The target is YqeC, a selenium-dependent hydroxylase accessory protein from Oscillospiraceae. The site consists mostly of loops, with a few helix and strand residues alongside, and the binder is a 65-residue miniprotein.

Target sequence, possibly one domain of the protein: MKLAPLLKIEKGVTAIIGSGGKTTLLRTLSGELPGRVLLCTSTHFQGYADLPTVLDPTEADLRKALAAHPIVCAAGRSPTGKLVDCGLPYETLADLADFVLVEADGSRRRPLKAHALHEPVIPLCTRQVICVVGLSGLHRPVSEVVHRPELFCPLVGCTPEDEATPERVARALVQEHLADTYFLNQAESSSALQDAKIIASHLKPQGSSVVAGSQWEKSYCVL

Starting binder: MSPNRFLLQRLQDKIRVKFRGEIFEMSFEDFRKMLYERGLEEHFKANGFKSIDEFYEELKDLLLN

Folding the sequences together gives this model.
């Protein structure tokens, strides 16, 4: 089953925010989307060992790479060796490829997060924002599974020792209201799917689209 | 999105910013000066930063490192 049609991915710039599988989501979508795909970040990410990666690219570098490969990663290299924003305008990237997928915040590899004021880093020409939520974080202490628990706890009215319940996570997502579409990842049990339905029940009244599933199992449903 | 969040984009050695309905392109240093000129110290303190400079350094780390 393909995820991109369920998320209604359009040509142009799509920003991926949140936690619990963003880097994987860029890769999953790139394998499904028709045409040429650029994978990049507005912050930093690990990149992909199995993809051609153009570092500190010019427009001509990317045009050449996309002529040879349907999926290309574009990045800059930071002083610490991380892959960062490639430095070209996103409008330019959108002219070069059919789809530009942007990892637009960090998660410290935690399945859940709250966002600081300087997050996410969404390009102005972005057509769609997708927020990833890692369901594997549910029912565990906020201090263990949430990136920025100090922002999460006041947002939902809890302490770091409290569990990240589906209701608390839903409240954080509703209050932040950062995305058009939510991908509830790691729905790998009947109880995880039930939790996803609880979260969706809070998001859909805002007009948000919600998809739940597992990129590991390649199984998805629209909620 | 809240009007009090920054929509941010790095453009090589500059930053493009949307904040409270306005769009700017400026150097990182000029962005820092703008934060002070707009008197945003209490805004950042209310949102979990000790100072404008703490926010600014975290932003630079996020975008450049």
């Amino acid at each position: 089953m393909k995820l991109a049609p369920l998320l209604k991915i359009e040509k142009g710039v799509t920003a991926i925010i949140g936690s619990g599988g963003k880097t994987t989501l860029l890769r999953t979508l790139s394998g499904e989307l028709p045409g040429r795909v650029l994978l990049c970040t507005s912050t930093h990410f690990q990149g992909y060992a199995d993809l051609p990666t153009v570092l500190d690219p010019t427009e001509a570098d990317l045009r050449k790479a996309l002529a040879a490969h349907p999926i290309v990663c574009a990045a800059g290299r930071s002083p610490t060796g991380k892959l960062v924003d490639c430095g070209l305008p996103y409008e330019t990237l959108a002219d070069l490829a059919d789809f530009v997928l942007v990892e637009a915040d960090g998660s410290r590899r935690r399945p859940l997060k709250a966002h600081a004021l300087h997050e996410p880093v969404i390009p102005l020409c972005t057509r769609q924002v997708i927020c990833v939520v890692g369901l594997s974080g549910l029912h565990r202490p906020v201090s263990e599974v949430v990136h920025r628990p100090e922002l999460f706890c006041p947002l939902v009215g809890c302490t770091p020792e409290d569990e990240a319940t589906p209701e608390r996570v839903a409240r954080a997502l509703v209050q932040e209201h950062l995305a058009d579409t939510y991908f509830l990842n790691q729905a790998e049990s009947s109880s995880a799917l039930q939790d996803a339905k609880i979260i969706a029940s809070h998001l859909k009244p805002q007009g948000s689209s919600v998809v739940a599933g597992s990129q590991w199992e390649k199984s998805y449903c629209v909620l | 999105m809240s009007p009090n969040r920054f929509l941010l984009q790095r453009l090589q050695d500059k930053i493009r910013v949307k904040f409270r309905g306005e769009i700017f392109e400026m150097s990182f240093e000029d962005f820092r000066k703008m934060l002070y000129e707009r008197g945003l110290e209490e805004h950042f303190k209310a949102n979990g930063f000790k100072s404008i400079d703490e926010f600014y350094e975290e932003l630079k780390d996020l975008l450049l490192n």

All structures and changes in binding described here are computed, and none has been measured. Each mutant is made from the best design so far, called the parent, and is compared with it. Replacements are always in the binder.

## Mutant 1: Q9R+N47Q

Binder Q9, in the first strand, rests on target Y90, while N47, in the second helix, lies against target L117. For Q9R+N47Q, the model expects binding to fall. It cannot place this mutant reliably, so we have no new contacts to read. Either the added positive charge or the longer amide could be responsible.

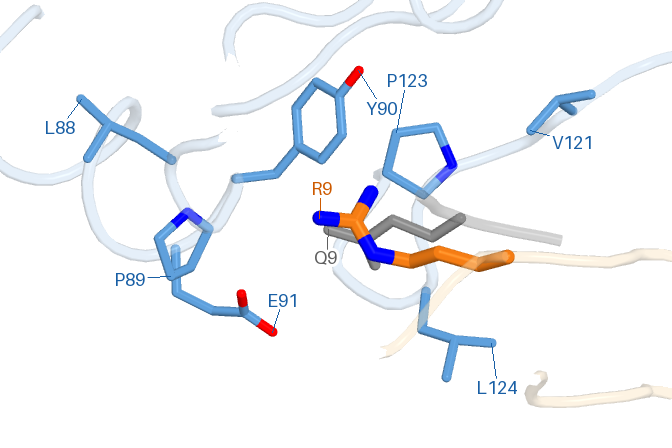
Q9R near target Y90, E91, P123 and L124, with the old side chain in gray, the new one in orange and target residues in blue. The close-ups each come from a single predicted structure, whose polar contacts are dashed; some don't hold up in repeat predictions, and the text doesn't count them.

## Mutant 2: L7S

In the first strand, binder L7 makes a hydrophobic contact with target L124. The L7S replacement leaves predicted affinity about where it was. Serine forms a hydrogen bond to the backbone of target I122, which may offset the lost packing. Elsewhere, binder E58 pairs with target R148 and binder L59 settles against target H118. The parent stays.

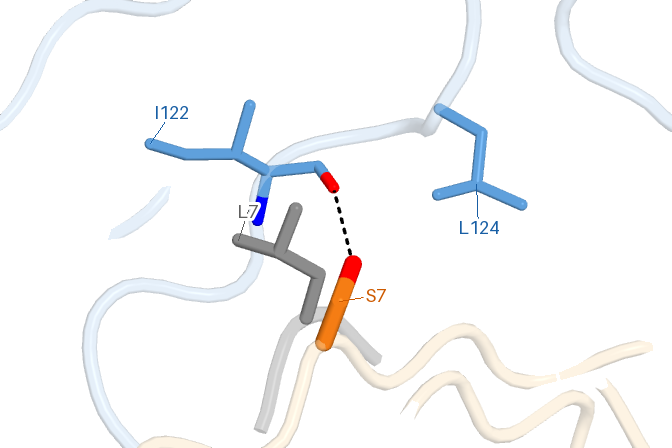
L7S beside target I122 and L124.

## Mutant 3: Q12I+L62A

Binder Q12 sits in a loop against target G87, and L62, in the third helix, contacts target T43, H118 and V121. If you make Q12I+L62A, predicted binding goes down, and the binder's placement becomes uncertain. Alanine probably cannot fill the space that leucine occupies, although the pair does not separate this from the effect of isoleucine in the loop.

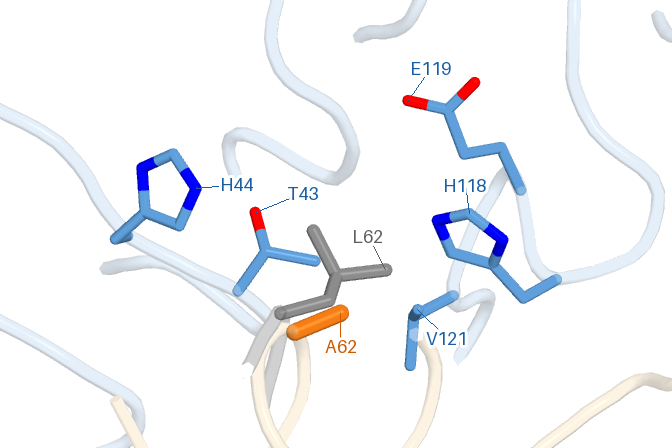
L62A among target T43, H118 and V121.

## Mutant 4: Q12S

Here the loop glutamine that meets target G87 is replaced alone. Modelled binding after Q12S: essentially unchanged. The shorter serine only grazes G87, which suggests that the glutamine's contact is worth little. We keep the parent.

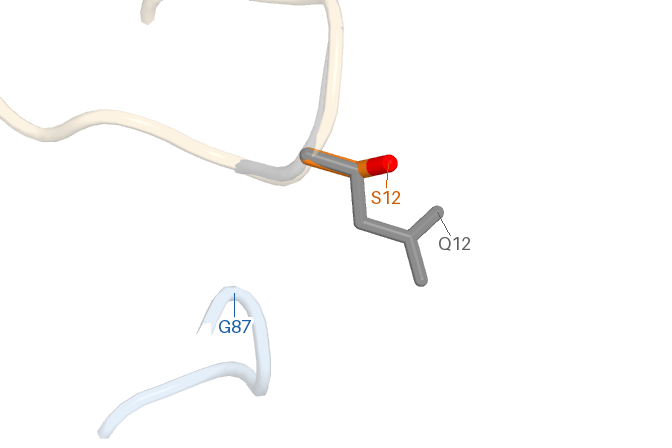
Q12S next to target G87.

## Mutant 5: L7V

Binder L7, which leans on target L124, now becomes a smaller hydrophobic residue. The L7V mutant shows about the same predicted binding. Valine just brushes target I122 and L124, while binder L59 gains contact with target H118. As with serine, the leucine's packing appears dispensable, and the parent is retained.

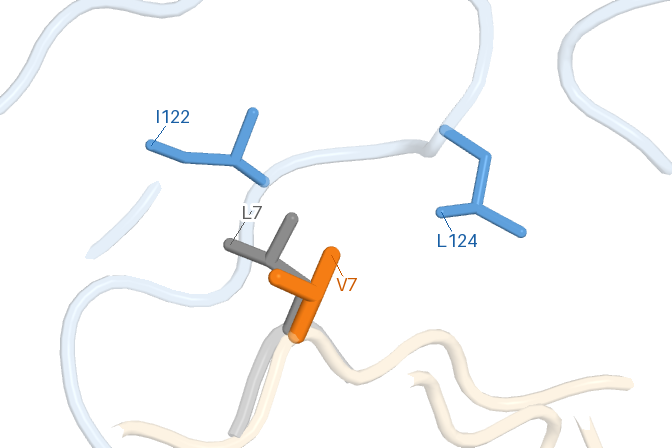
L7V with target I122 and L124.

## Mutant 6: N4Y+I23M

Binder N4, in the opening loop, hardly reaches target L117, whereas I23, in the third strand, sits against target L124. The computed verdict on N4Y+I23M is weaker binding. No dependable structure of the complex emerges, so contacts cannot tell us whether the bulky tyrosine or the flexible methionine is at fault.

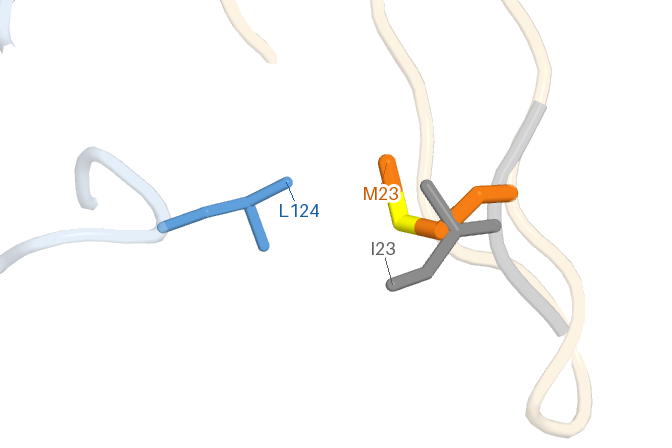
I23M beside target L124.

## Mutant 7: N47V

We return to binder N47, the helix residue touching target L117. For N47V, the model expects binding to drop, and it finds no convincing arrangement for the complex. Valine removes a polar amide and branches close to the backbone, which helices tolerate poorly. Either effect might disturb this part of the binder.

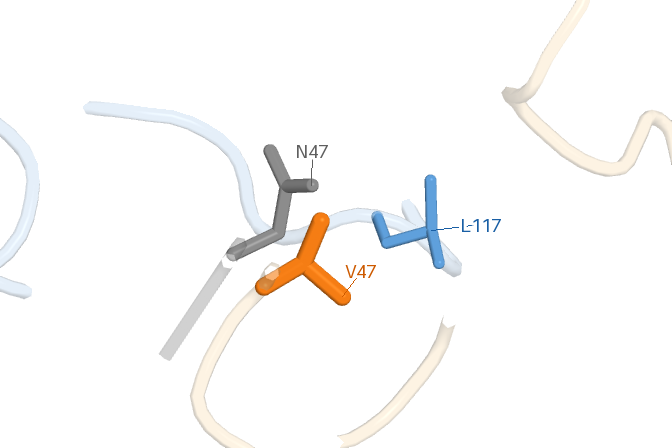
N47V beside target L117.

## Mutant 8: L59V

In the parent, L59 of the third helix makes only glancing contact with target H118. The L59V replacement greatly boosts predicted affinity. V59 packs against H118, and neighboring binder E58 now touches that histidine too and forms a salt bridge with target R148. Binder L7 and L11 lose their packing on target L124 and P89, respectively.

Notice that a smaller side chain makes the fuller contact. Valine plausibly lets the helix seat more snugly around the histidine. Similar contacts appear in mutant 2 without a benefit, however, so they are only part of the explanation. L59V is carried forward.

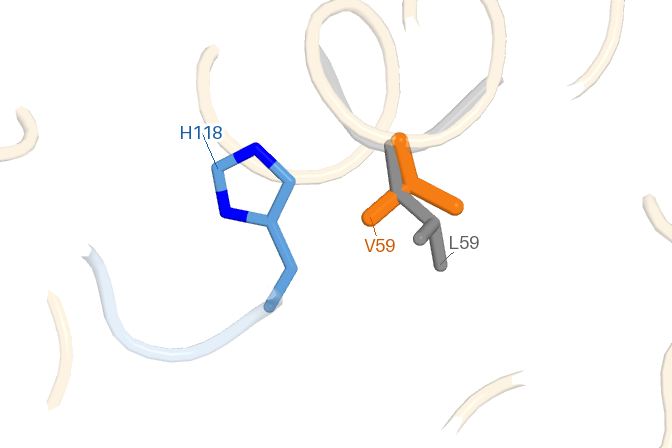
L59V next to target H118.

## Mutant 9: R5H+F55I

Binder R5, in the opening loop, hydrogen-bonds to the backbone of target H115, A116 and E119. It also lies against target H115 and L178 and forms a salt bridge with E176. Binder F55, in the third helix, covers target L117 and H118. If you make R5H+F55I, predicted binding goes down sharply.

The model no longer docks the binder with confidence. Histidine is shorter than arginine and usually neutral, so it is unlikely to sustain that network, and isoleucine lacks phenylalanine's broad face. Either loss, or both, could matter.

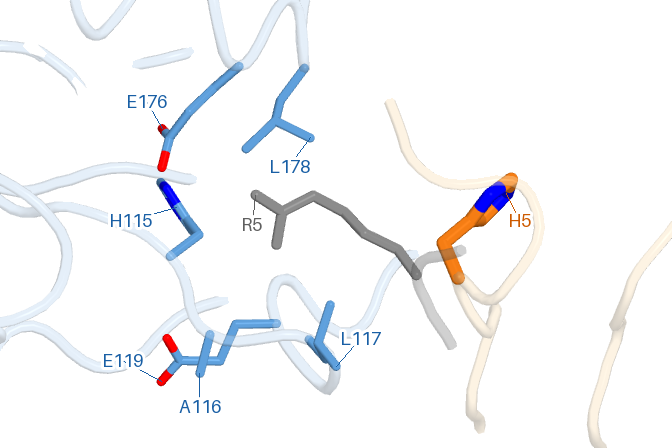
R5H, with the mutant laid onto the parent's pose, near target H115, A116, E119, E176 and L178.

## Mutant 10: Q9E

Binder Q9, against target Y90, now takes an acid of nearly the same shape. Modelled binding after Q9E: improved. E9 keeps the Y90 contact, adds one with target P123 and hydrogen-bonds to the backbone of target L124.

A carboxylate is a good acceptor for a backbone NH. That gain seems to outweigh both the nearby negative charge of target E91 and two lost contacts, binder M1 with target P120 and binder K18 with target L124. Q9E joins L59V in the parent.

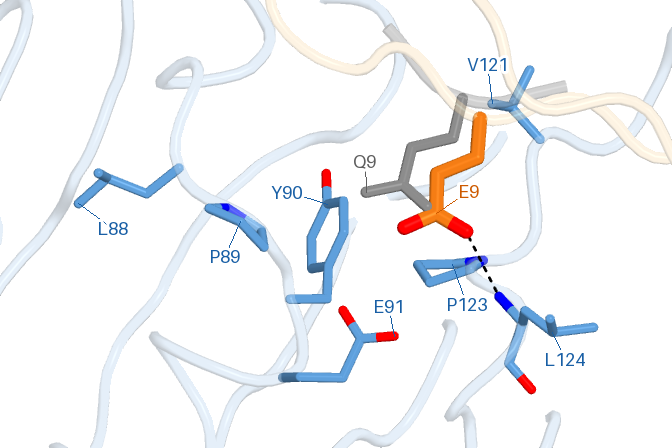
Q9E among target Y90, E91, P123 and L124.

## Mutant 11: R16W

From the second strand, binder R16 forms a salt bridge with target E91 and lies along target L124. The R16W mutant shows far poorer predicted binding. Tryptophan still touches L124, but the salt bridge is gone and binder I23 loses its own contact with that leucine. Hydrophobic bulk apparently cannot stand in for the charge, which may also ease the repulsion between binder E9 and target E91.

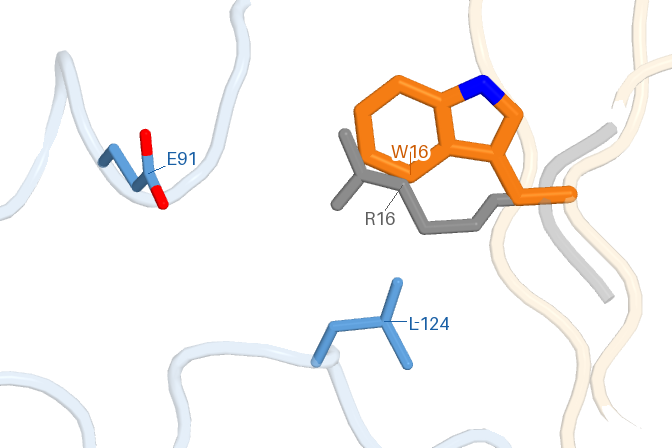
R16W with target E91 and L124.

## Mutant 12: F6L+L63T

Binder F6, in the opening loop, shares a backbone-to-backbone hydrogen bond with target L117, and L63, in the third helix, contacts target V121. The computed verdict on F6L+L63T is much weaker binding.

L6 keeps the backbone bond, while T63 leaves V121 for target K82, which it touches and hydrogen-bonds through backbone. Binder F55 loses target L117, and binder L62 loses target H118. New contacts, including a salt bridge from binder R10 to target D85, do not compensate. Looser packing on the target loop is a likely cause, but neither replacement is tested alone.

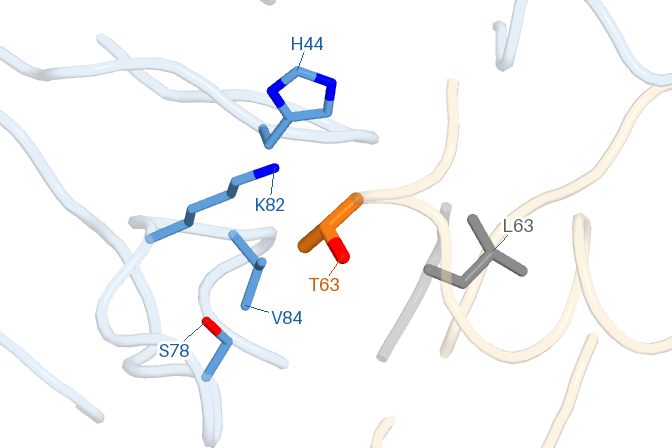
L63T, with the parent laid onto the mutant's pose, near target H44, S78, K82 and V84.

## Mutant 13: L7Q+F44I

In the current parent, L7 only skims target P120, and F44, in the second helix, rests on target L117. For L7Q+F44I, the model expects binding to rise. Q7 hydrogen-bonds to the backbone of target I122. I44 scarcely reaches L117, but binder F6 now packs there, and binder M1 gains target P120 and I122. Binder E58 loses its packing on target H118.

Serine at position 7 also bonds to I122 in an earlier parent, without a gain, so we cannot simply credit that bond. The repacked opening loop may contribute. Both replacements are carried forward.

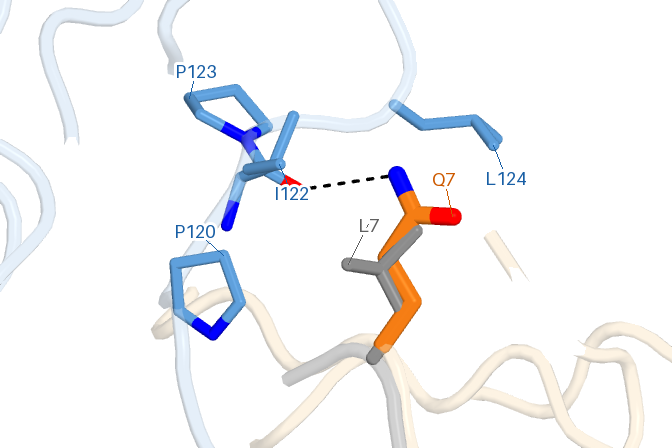
L7Q near target P120, I122, P123 and L124.

## Mutant 14: N65R

The binder's C-terminal N65 has only faint contacts, with target H44, S78, P79, T80, K82 and V84. The N65R replacement leaves predicted affinity about level. R65 makes backbone hydrogen bonds to target S78 and T80, but bonds at a presumably mobile chain end may be worth little. The parent stays.

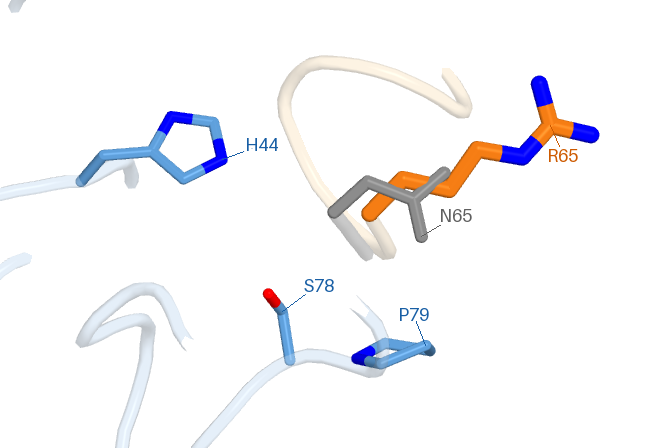
N65R near target H44, S78 and P79.

## Mutant 15: E58H

Binder E58, in the third helix, is now only in light contact with target H118 and R148. If you make E58H, predicted binding stays roughly put. The new histidine lies against target H118, a contact that perhaps just balances the lost attraction to R148. The replacement is not kept.

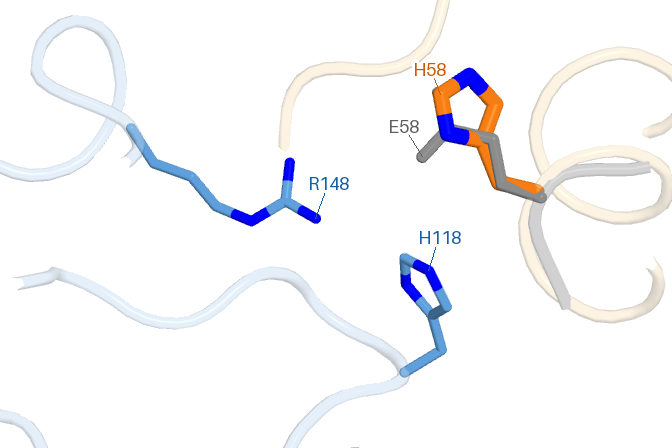
E58H with target H118 and R148.

## The best design and what the target wants

The best design is mutant 13, which carries L7Q+Q9E+F44I+L59V. Its interface is modelled with confidence, and it is predicted to bind far better than the starting binder.

Its sequence: MSPNRFQLERLQDKIRVKFRGEIFEMSFEDFRKMLYERGLEEHIKANGFKSIDEFYEEVKDLLLN

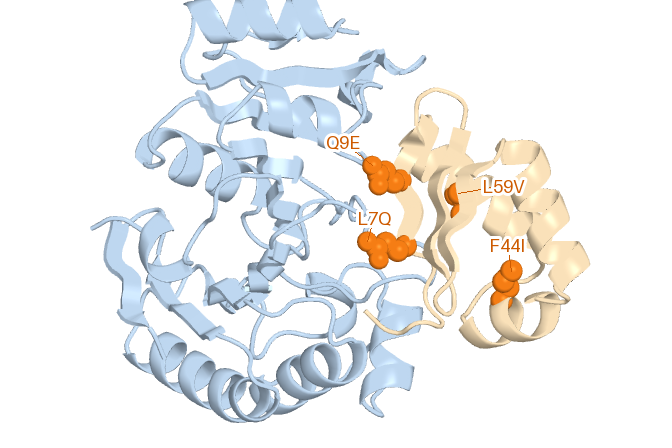
The whole final complex, with the target in pale blue, the binder in pale orange and the side chains that differ from the start as orange spheres.

The predictions favor a binder that surrounds target L117, H118 and V121 with well-fitted, mostly hydrophobic side chains. Binder F6, H43, N47 and F55 meet L117; L8, F49, F55, V59 and L62 meet H118; and L62 and L63 cover V121. Fit seems to count for more than size, since valine is strongly preferred to leucine at position 59.

They also favor polar side chains that reach the backbone of the same target loop: arginine at binder position 5, glutamate at 9 and glutamine at 7, the last tested only together with isoleucine at 44. At position 16 they favor arginine, whose positive charge faces target E91.

The model argues against tryptophan at 16 and valine at 47. It also disfavors the pairs that shrink R5 and F55, or F6 and L63, and less severely Q9R+N47Q, Q12I+L62A and N4Y+I23M, without showing which member is responsible. Serine at 12, histidine at 58 and arginine at 65 are tolerated, but an added contact does not by itself raise predicted affinity.